# Fitting a minibinder to a flavin reductase family protein

How does a small protein grip a surface where amides, charged groups and hydrocarbon lie side by side? Covering nonpolar atoms releases ordered water, but covering polar ones costs hydrogen bonds that the binder must replace. That is the problem at this site on a flavin reductase family protein from a Chloroflexota bacterium.

None of these binders has been made or tested; all structures and outcomes are computed.

Target sequence: MFVNSLAAYDLGGRLIDPQLYLDVMANFPSGVVVVTAYGPDGLPRGLTVSAFCAVSLDPPLALACIAKNSNTLPAVQHTNGFTANILATGREQLARRMATKLSDKFDGIAWARTKSGLGGPVMEEDAAAYAVCTLQQTIEAGDHWILIGDVIDGGHLPGVTPMVYSRREYRPL

Starting binder: MKLPEYIRTAAGVLRIDEFNEYYRENIERNAATIAKQLAREKAEGGDPEIIRSAQQMLDAALESLAELIYRYPR

This is the structural model for those sequences.
Amino acid sequence: MFVNSLAAYDLGGRLIDPQLYLDVMANFPSGVVVVTAYGPDGLPRGLTVSAFCAVSLDPPLALACIAKNSNTLPAVQHTNGFTANILATGREQLARRMATKLSDKFDGIAWARTKSGLGGPVMEEDAAAYAVCTLQQTIEAGDHWILIGDVIDGGHLPGVTPMVYSRREYRPL
Amino acid sequence: MKLPEYIRTAAGVLRIDEFNEYYRENIERNAATIAKQLAREKAEGGDPEIIRSAQQMLDAALESLAELIYRYPR
């Protein structure tokens, strides 16, 4: 039996209860992505997101959604791009750390510049795959920005299993 | 900057010189979008943290544009 907001329907208010919205979205299994860019000091900035998807093959496009109050957004604009780091399994603590606003969250994290110099740092030891993006479009959507990127390069490790996030839990694939 | 000879983008397959112009045009368009949202937030008395972030985004986009204009004049 599905849980839904129909019993709480309010013609003068809203179509979905906020907690129901959150519960529904938590049931969508996703990879775990750290979106990275550079601050004006040339040092990494980044944020764990669950809202990442492949948009198009031809042309190659991807998107990430980042909250409007995120400290990572100015870095994406400074870089005019981002790198999407798809985390390998076993990086639950890293994913939680990168979801914070801690100023030292990159301490001890291996990272490198891309070959092109575009996009943000690649998380060399923790990513199962990565996509290097230049910022094609920035779209306002409610309390988030949708960042559409041209995927200009990337890499993957075939023997490395990506991490899954579902029902608010990190799981092996 | 070590880009491949051709880059596949939303605007098609571009040579390096075409990509530099496309890249610049994207910054210009994105800066305009951010400026419009910033102006609306200020006019409506929006969340100060969102206003600050949008201002920082706009400043960063304009700095990147100025760098490109200096580096690759038309």
């Amino acid at each position: 039996m599905f849980v839904n907001s129909l019993a709480a329907y309010d013609l003068g208010g809203r179509l979905i209860d906020p907690q129901l919205y959150l519960d529904v979205m938590a049931n969508f299994p996703s990879g775990v992505v750290v979106v990275t860019a550079y601050g004006p000091d040339g040092l990494p900035r980044g944020l764990t997101v669950s809202a990442f998807c492949a948009v198009s093959l031809d042309p190659p496009l991807a998107l990430a959604c980042i909250a409007k109050n995120s400290n990572t957004l100015p870095a994406v604009q400074h870089t005019n791009g981002f790198t999407a780091n798809i985390l390998a399994t076993g990086r639950e603590q890293l994913a939680r750390r990168m979801a914070t606003k801690l100023s030292d969250k990159f301490d001890g994290i291996a990272w490198a510049r891309t070959k092109s110099g575009l996009g943000g740092p690649v998380m060399e030891e923790d990513a199962a795959a990565y996509a290097v993006c230049t910022l094609q479009q920035t779209i306002e959507a409610g309390d988030h920005w949708i960042l559409i990127g041209d995927v200009i390069d990337g890499g993957h490790l075939p023997g490395v299993t990506p991490m899954v996030y579902s029902r608010r839990e990190y799981r092996p694939l | 900057m070590k880009l491949p000879e051709y880059i596949r983008t939303a605007a098609g397959v571009l040579r390096i010189d075409e990509f530099n112009e496309y890249y610049r045009e994207n910054i210009e368009r994105n800066a305009a979008t951010i400026a419009k949202q910033l102006a609306r937030e200020k006019a409506e008395g929006g969340d100060p943290e969102i206003i600050r972030s949008a201002q920082q985004m706009l400043d960063a986009a304009l700095e990147s544009l100025a760098e490109l204009i200096y580096r690759y004049p038309r």

The 74-residue minibinder meets the target with two helices and an N-terminal stretch containing a short strand. Each trial mutates the running best, initially this starting design.

## Trial 1: Glu49→Asp

Given Glu49→Asp, the model expects essentially unaltered binding. On the binder's second helix, Glu49 rests against target Asn69 and forms a salt bridge with Lys101. Aspartate, one carbon shorter, loses the bridge and only grazes Asn69, suggesting that this charge pair adds little. The starting design stays.

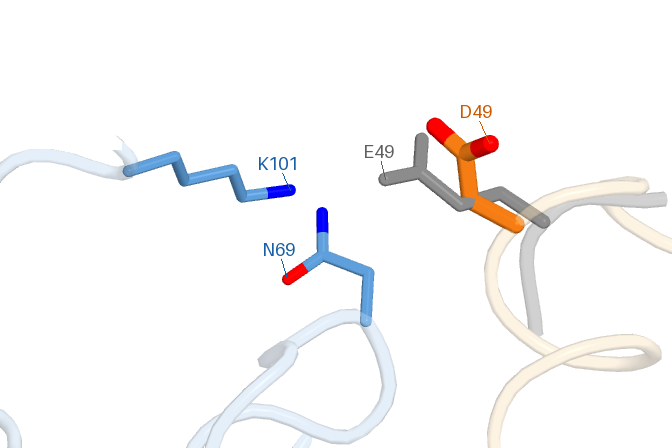
Glu49→Asp near target Asn69 and Lys101, with the old side chain gray, the new one orange and target residues blue. Only one of the repeated predictions is pictured each time, with dashes for its possible hydrogen bonds; the text goes by what most predictions agree on, which may be fewer bonds.

## Trial 2: Ser53→Ile

The Ser53→Ile variant's predicted binding outperforms the running best. Serine, on the second helix, hydrogen-bonds to the backbone of target Lys68. Isoleucine trades that bond for packing against target Asn69, Ser70, Leu73 and Pro74, where a loop meets a helix. Covering the nonpolar leucine and proline plausibly more than repays the loss. Ile53 is carried forward.

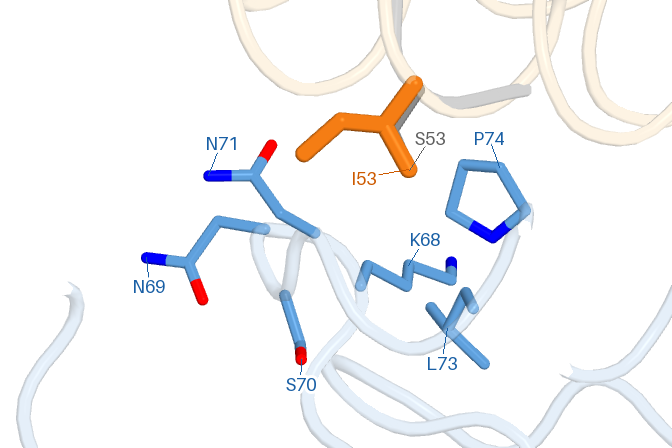
Ser53→Ile with target Lys68, Asn69, Ser70, Leu73 and Pro74.

## Trial 3: Ile53→Tyr + Ala60→Gln

The Ile53→Tyr + Ala60→Gln change severely hurts predicted binding. Tyrosine touches target Asn71 but gives up Leu73, and binder Arg52 loses its hydrogen bond to Asn71. Farther along the helix, Gln60 keeps alanine's contacts with target Gln77 and His78, reaches Pro74 and hydrogen-bonds to His78. Either larger side chain might fit poorly; the trial cannot separate them. Both are dropped.

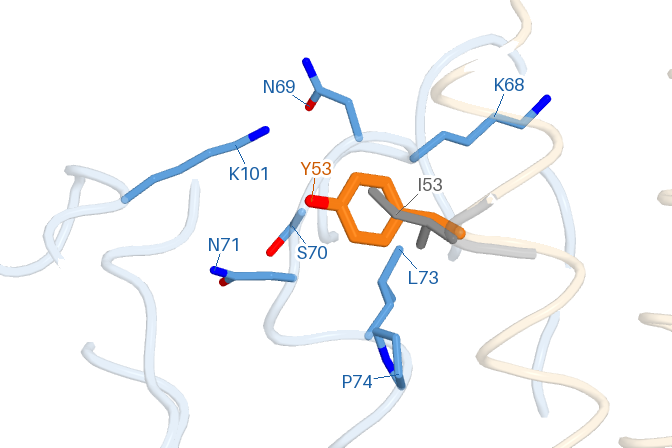
Ile53→Tyr with target Asn69, Ser70, Asn71, Leu73 and Pro74.

## Trial 4: Ala60→Ser

As a variant of the running best, Ala60→Ser is predicted to be about equally effective. Serine still sits against target Gln77 and His78 and adds a hydrogen bond to the Pro74 backbone. That bond may merely repay the cost of taking the hydroxyl out of water. Ala60 stays.

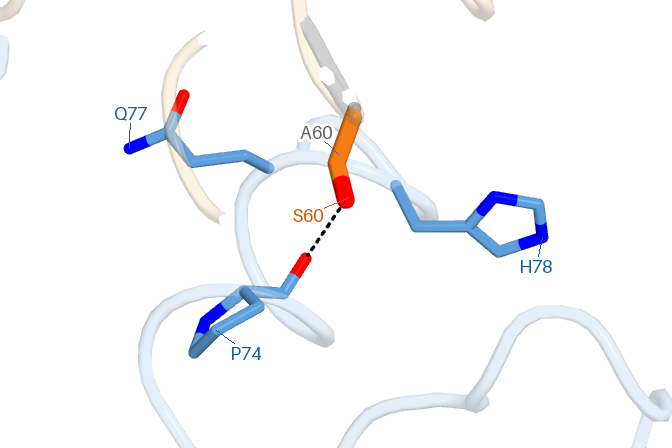
Ala60→Ser beside target Pro74, Gln77 and His78.

## Trial 5: Arg40→Glu + Glu49→Asp

In simulations, Arg40→Glu + Glu49→Asp is predicted to bind about as favorably as the running best. Arg40, on the first helix, pairs with target Glu140 but lies near the like-charged Lys68. Neither new residue holds a target contact, so the bridges to Glu140 and Lys101 vanish. Meanwhile binder Glu41 escapes its proximity to Glu140 and pairs with Lys68. These shifts may roughly cancel, and neither mutation is kept.

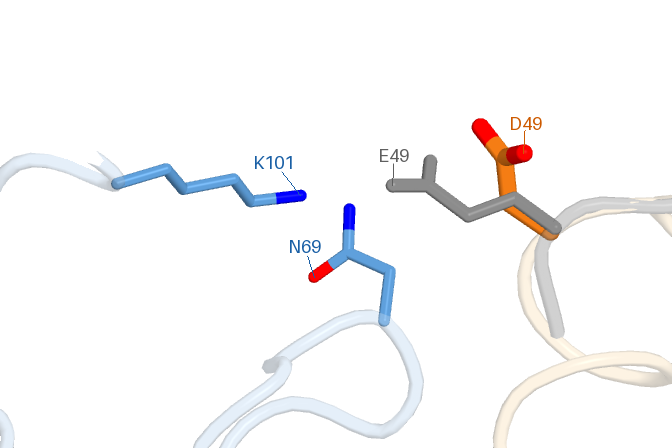
Glu49→Asp with target Asn69 and Lys101.

## Trial 6: Phe19→Leu + Arg52→Tyr

With Phe19→Leu + Arg52→Tyr, expected binding is about the same. Leucine, on the first helix, loses phenylalanine's packing against target Leu118, while tyrosine loses arginine's hydrogen bond to target Asn71. Binder Tyr23 also lets go of target Thr79 and Asn80. None of these contacts appears essential, and the running best stands.

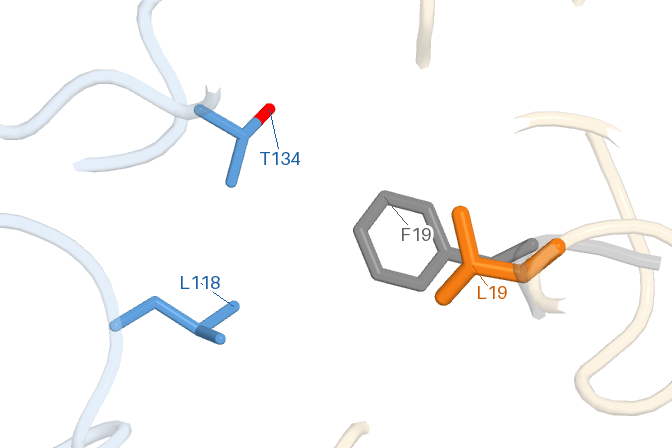
Phe19→Leu near target Leu118 and Thr134.

## Trial 7: Arg8→Tyr + Ala61→Gln

Modelled binding of Arg8→Tyr + Ala61→Gln parallels the running best. On the binder's strand, tyrosine preserves arginine's packing against target Pro60 but cannot keep its salt bridge to Asp58. On the second helix, Ala61 only brushes target Gln77, whereas glutamine hydrogen-bonds to Gln77 and Asn80. Gain and loss may offset, or both may be minor. Neither mutation is retained.

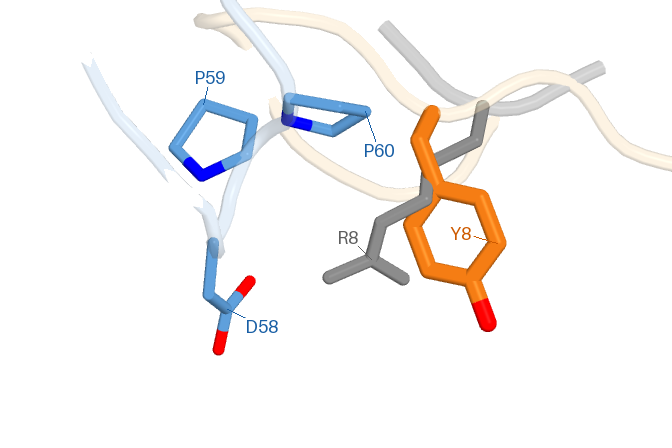
Arg8→Tyr beside target Asp58, Pro59 and Pro60.

## Trial 8: Leu3→Lys + Gln37→Met

The Leu3→Lys + Gln37→Met change is roughly neutral for predicted binding. In the binder's N-terminal loop, lysine abandons leucine's contacts with target Ser116 and Leu118. On the first helix, methionine lies against target Glu140 and Trp145 as glutamine does, and also reaches Lys68. Packing lost in one place may be recovered in the other. The pair is set aside.

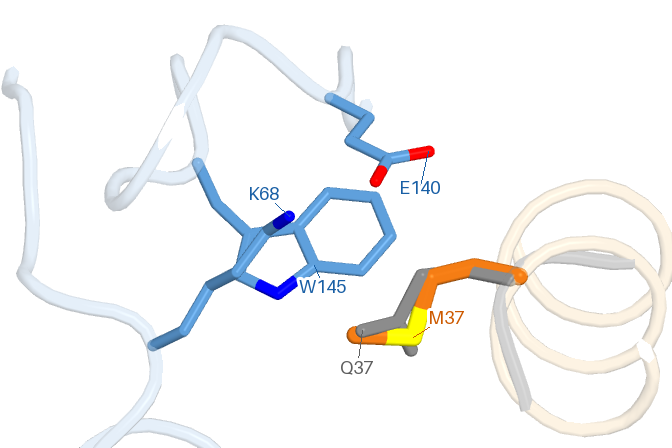
Gln37→Met with target Lys68, Glu140 and Trp145.

## Trial 9: Phe19→Lys + Glu49→Asp

Phe19→Lys + Glu49→Asp is predicted to be a weaker binder than the running best. Neither new side chain holds the target, and the binder shifts, pulling its Leu3, Arg8 and Ala10 from their packing against target Leu118, Pro60 and Gln136, respectively.

Asp49 is tolerated in earlier trials, so suspicion falls on Lys19, although it is never tried alone. Leu19 also loses the Leu118 contact without apparent cost, so the trouble may be placing a charge at a nonpolar position. Both mutations are discarded.

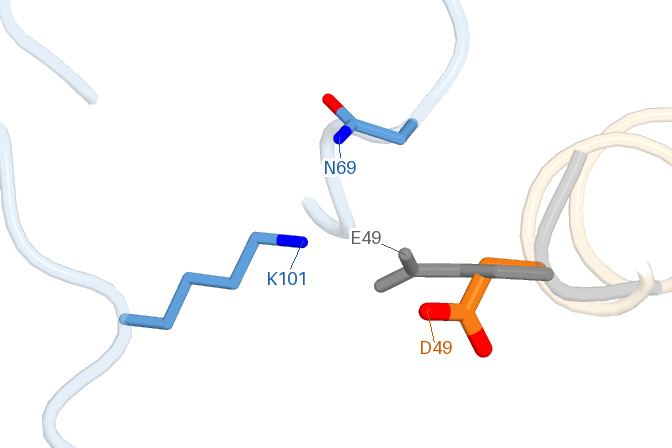
Glu49→Asp near target Asn69 and Lys101.

## Trial 10: Gln37→His

In the simulated complex, Gln37→His is expected to bind about as well as the running best. Histidine keeps the packing against target Glu140 and Trp145, touches Lys68 and hydrogen-bonds to Glu140, while binder Arg52 loses its bond to target Asn71. Position 37 seems to accept varied side chains that cover the tryptophan. Gln37 remains.

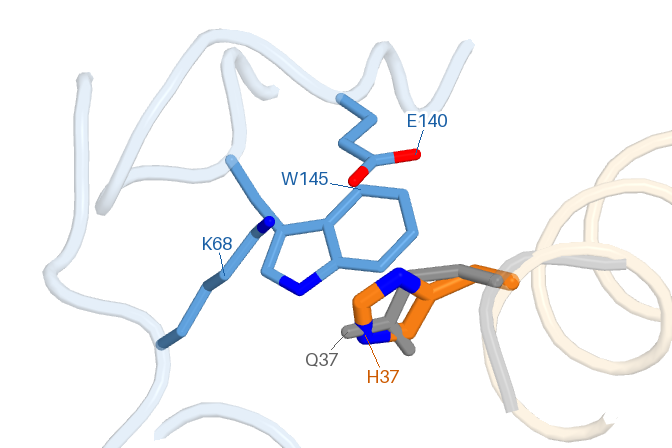
Gln37→His with target Lys68, Glu140 and Trp145.

## Trial 11: Asn30→Arg

Given Asn30→Arg, the model expects diminished binding. From the first helix, asparagine nestles against target Gln137 and Thr138 and hydrogen-bonds to the Thr138 backbone. Arginine loses that bond, reaching instead to bond with Gln77, Asn80 and the Leu135 backbone. Neighboring binder Arg29 loses its own bond to the target Gln136 backbone. A long, charged side chain probably disturbs the fit along this strand despite its new bonds. Asn30 stays.

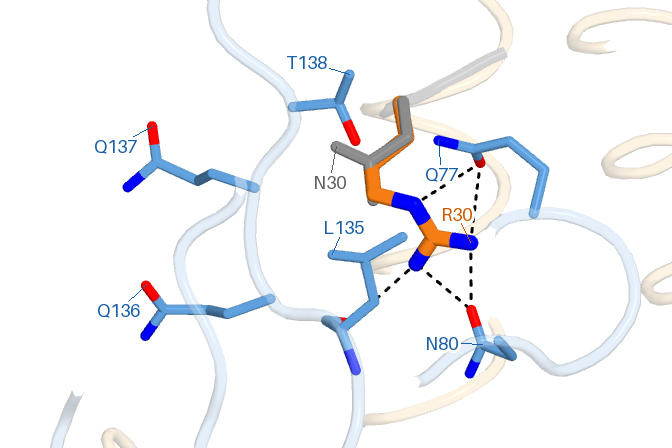
Asn30→Arg among target Gln77, Asn80 and Leu135 through Thr138.

## Trial 12: Met1→Glu + Asn30→Gly

Predicted binding of Met1→Glu + Asn30→Gly falls far below the running best. The model cannot place this variant reliably, so its contacts are unknown. Glutamate replaces a methionine that lies against target Ser116 and Gly117. Glycine removes the side chain that meets Gln137 and Thr138, and can destabilize a helix. Either mutation could contribute, and neither is kept.

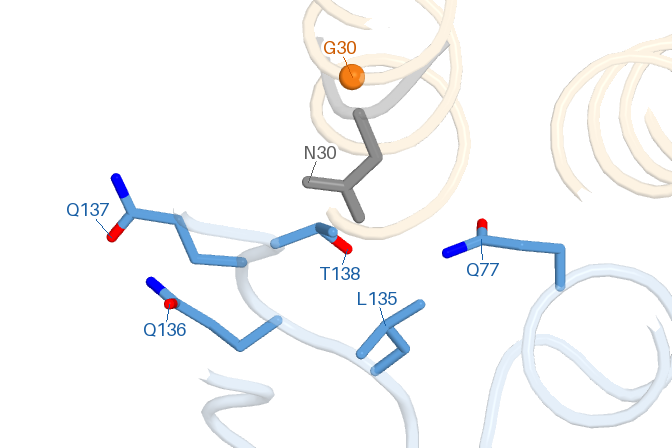
Asn30→Gly, laid onto the earlier design's pose, with target Gln77 and Leu135 through Thr138.

## Trial 13: Ile7→Val + Ile53→Val

The Ile7→Val + Ile53→Val change leaves modelled binding about level. Each side chain loses a carbon but keeps its partners: target Ile152 for Val7 on the strand, and Asn69, Ser70, Leu73 and Pro74 for Val53. A compact, branched hydrocarbon seems sufficient at both positions. The isoleucines stay.

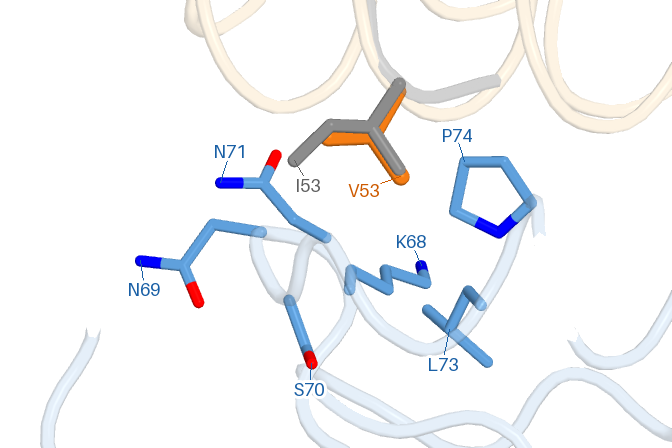
Ile53→Val with target Asn69, Ser70, Leu73 and Pro74.

## Trial 14: Ile7→Leu + Arg8→Gln

As a variant of the running best, Ile7→Leu + Arg8→Gln is a comparable binder in the predictions. Leucine still meets target Ile152, and glutamine still lies against Pro60, though without the Asp58 salt bridge. Together with the Tyr8 variant, this suggests that the bridge is dispensable. Neither mutation is adopted.

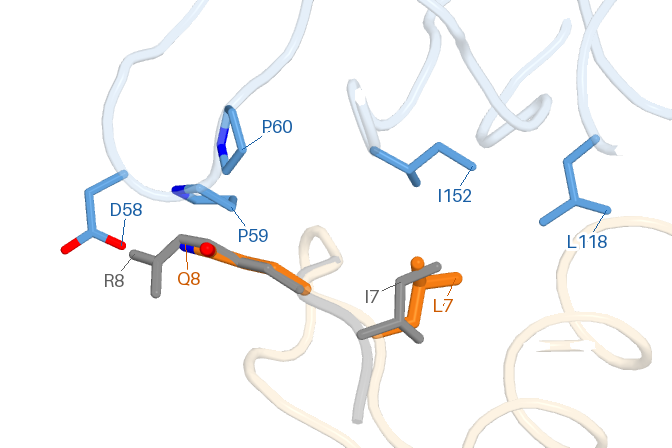
Ile7→Leu and Arg8→Gln with target Asp58, Pro60, Leu118 and Ile152.

## Trial 15: Tyr23→Gln + Arg71→Lys

In simulations, Tyr23→Gln + Arg71→Lys is predicted to bind more favorably than the running best. Tyr23, on the first helix, hydrogen-bonds to the target Thr79 backbone and presses against Asn80 and Thr134; glutamine only skims Asn80 and Leu118. Binder position 71, on the second helix, has no lasting target contact with either residue. The contacts do not explain the gain, and neither mutation can be credited alone. Both are carried forward.

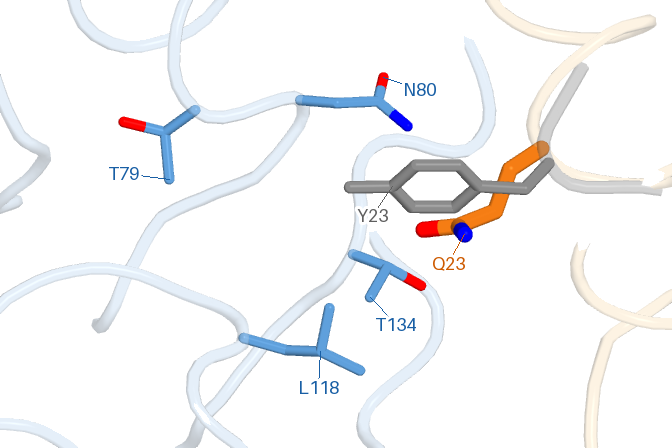
Tyr23→Gln near target Thr79, Asn80, Leu118 and Thr134.

## Trial 16: Ile69→Thr

With Ile69→Thr, the model expects much the same binding. Neither side chain at this second-helix position makes steady contact with the target, which may be why the added polarity matters little. Ile69 stays.

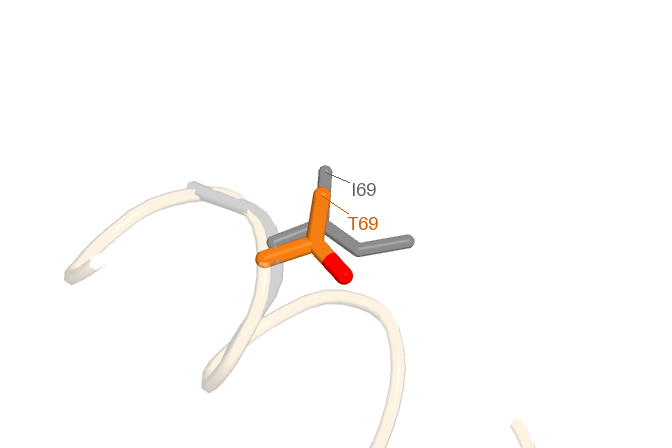
Ile69→Thr, with no target residue close enough to draw.

## The resulting design

The overall best carries Ser53→Ile + Tyr23→Gln + Arg71→Lys. It is predicted to bind better than the start, and its interface is modelled with confidence.

Final binder: MKLPEYIRTAAGVLRIDEFNEYQRENIERNAATIAKQLAREKAEGGDPEIIRIAQQMLDAALESLAELIYKYPR

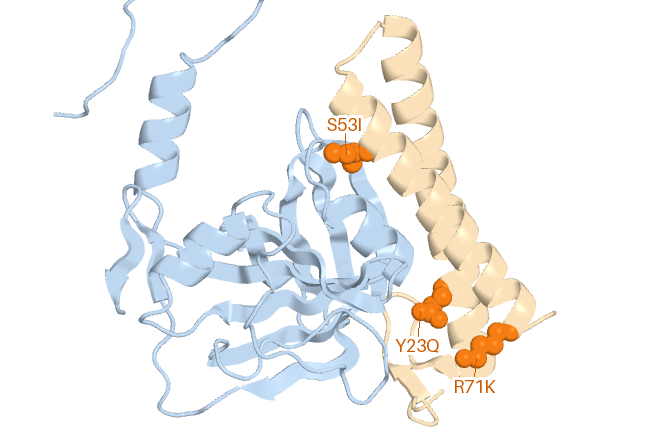
The whole final complex, with the target pale blue, the binder pale orange and side chains that differ from the start as orange spheres.

## What this target wants

The predictions favor a compact, branched hydrophobe at binder position 53, isoleucine or valine, against target Leu73 and Pro74. They favor keeping Asn30 against the target's Thr138 backbone and a small residue, alanine or serine, at binder position 60. Gln23 and Lys71 are supported only as a pair.

Elsewhere they allow latitude: an aliphatic side chain at binder position 7 against target Ile152, a nonpolar one at 19, and glutamine, methionine or histidine at 37 against target Trp145. Binder Met57 also covers target Leu73, Pro74 and Trp145, while binder Ala10 and Tyr22 hydrogen-bond to target Asp150, but these positions are never varied.

The predictions argue against Arg30 and, in the combinations tried, against Tyr53 with Gln60, Glu1 with Gly30, and Lys19 with Asp49. Individual salt bridges appear expendable, and extra hydrogen bonds bring no reliable predicted gain.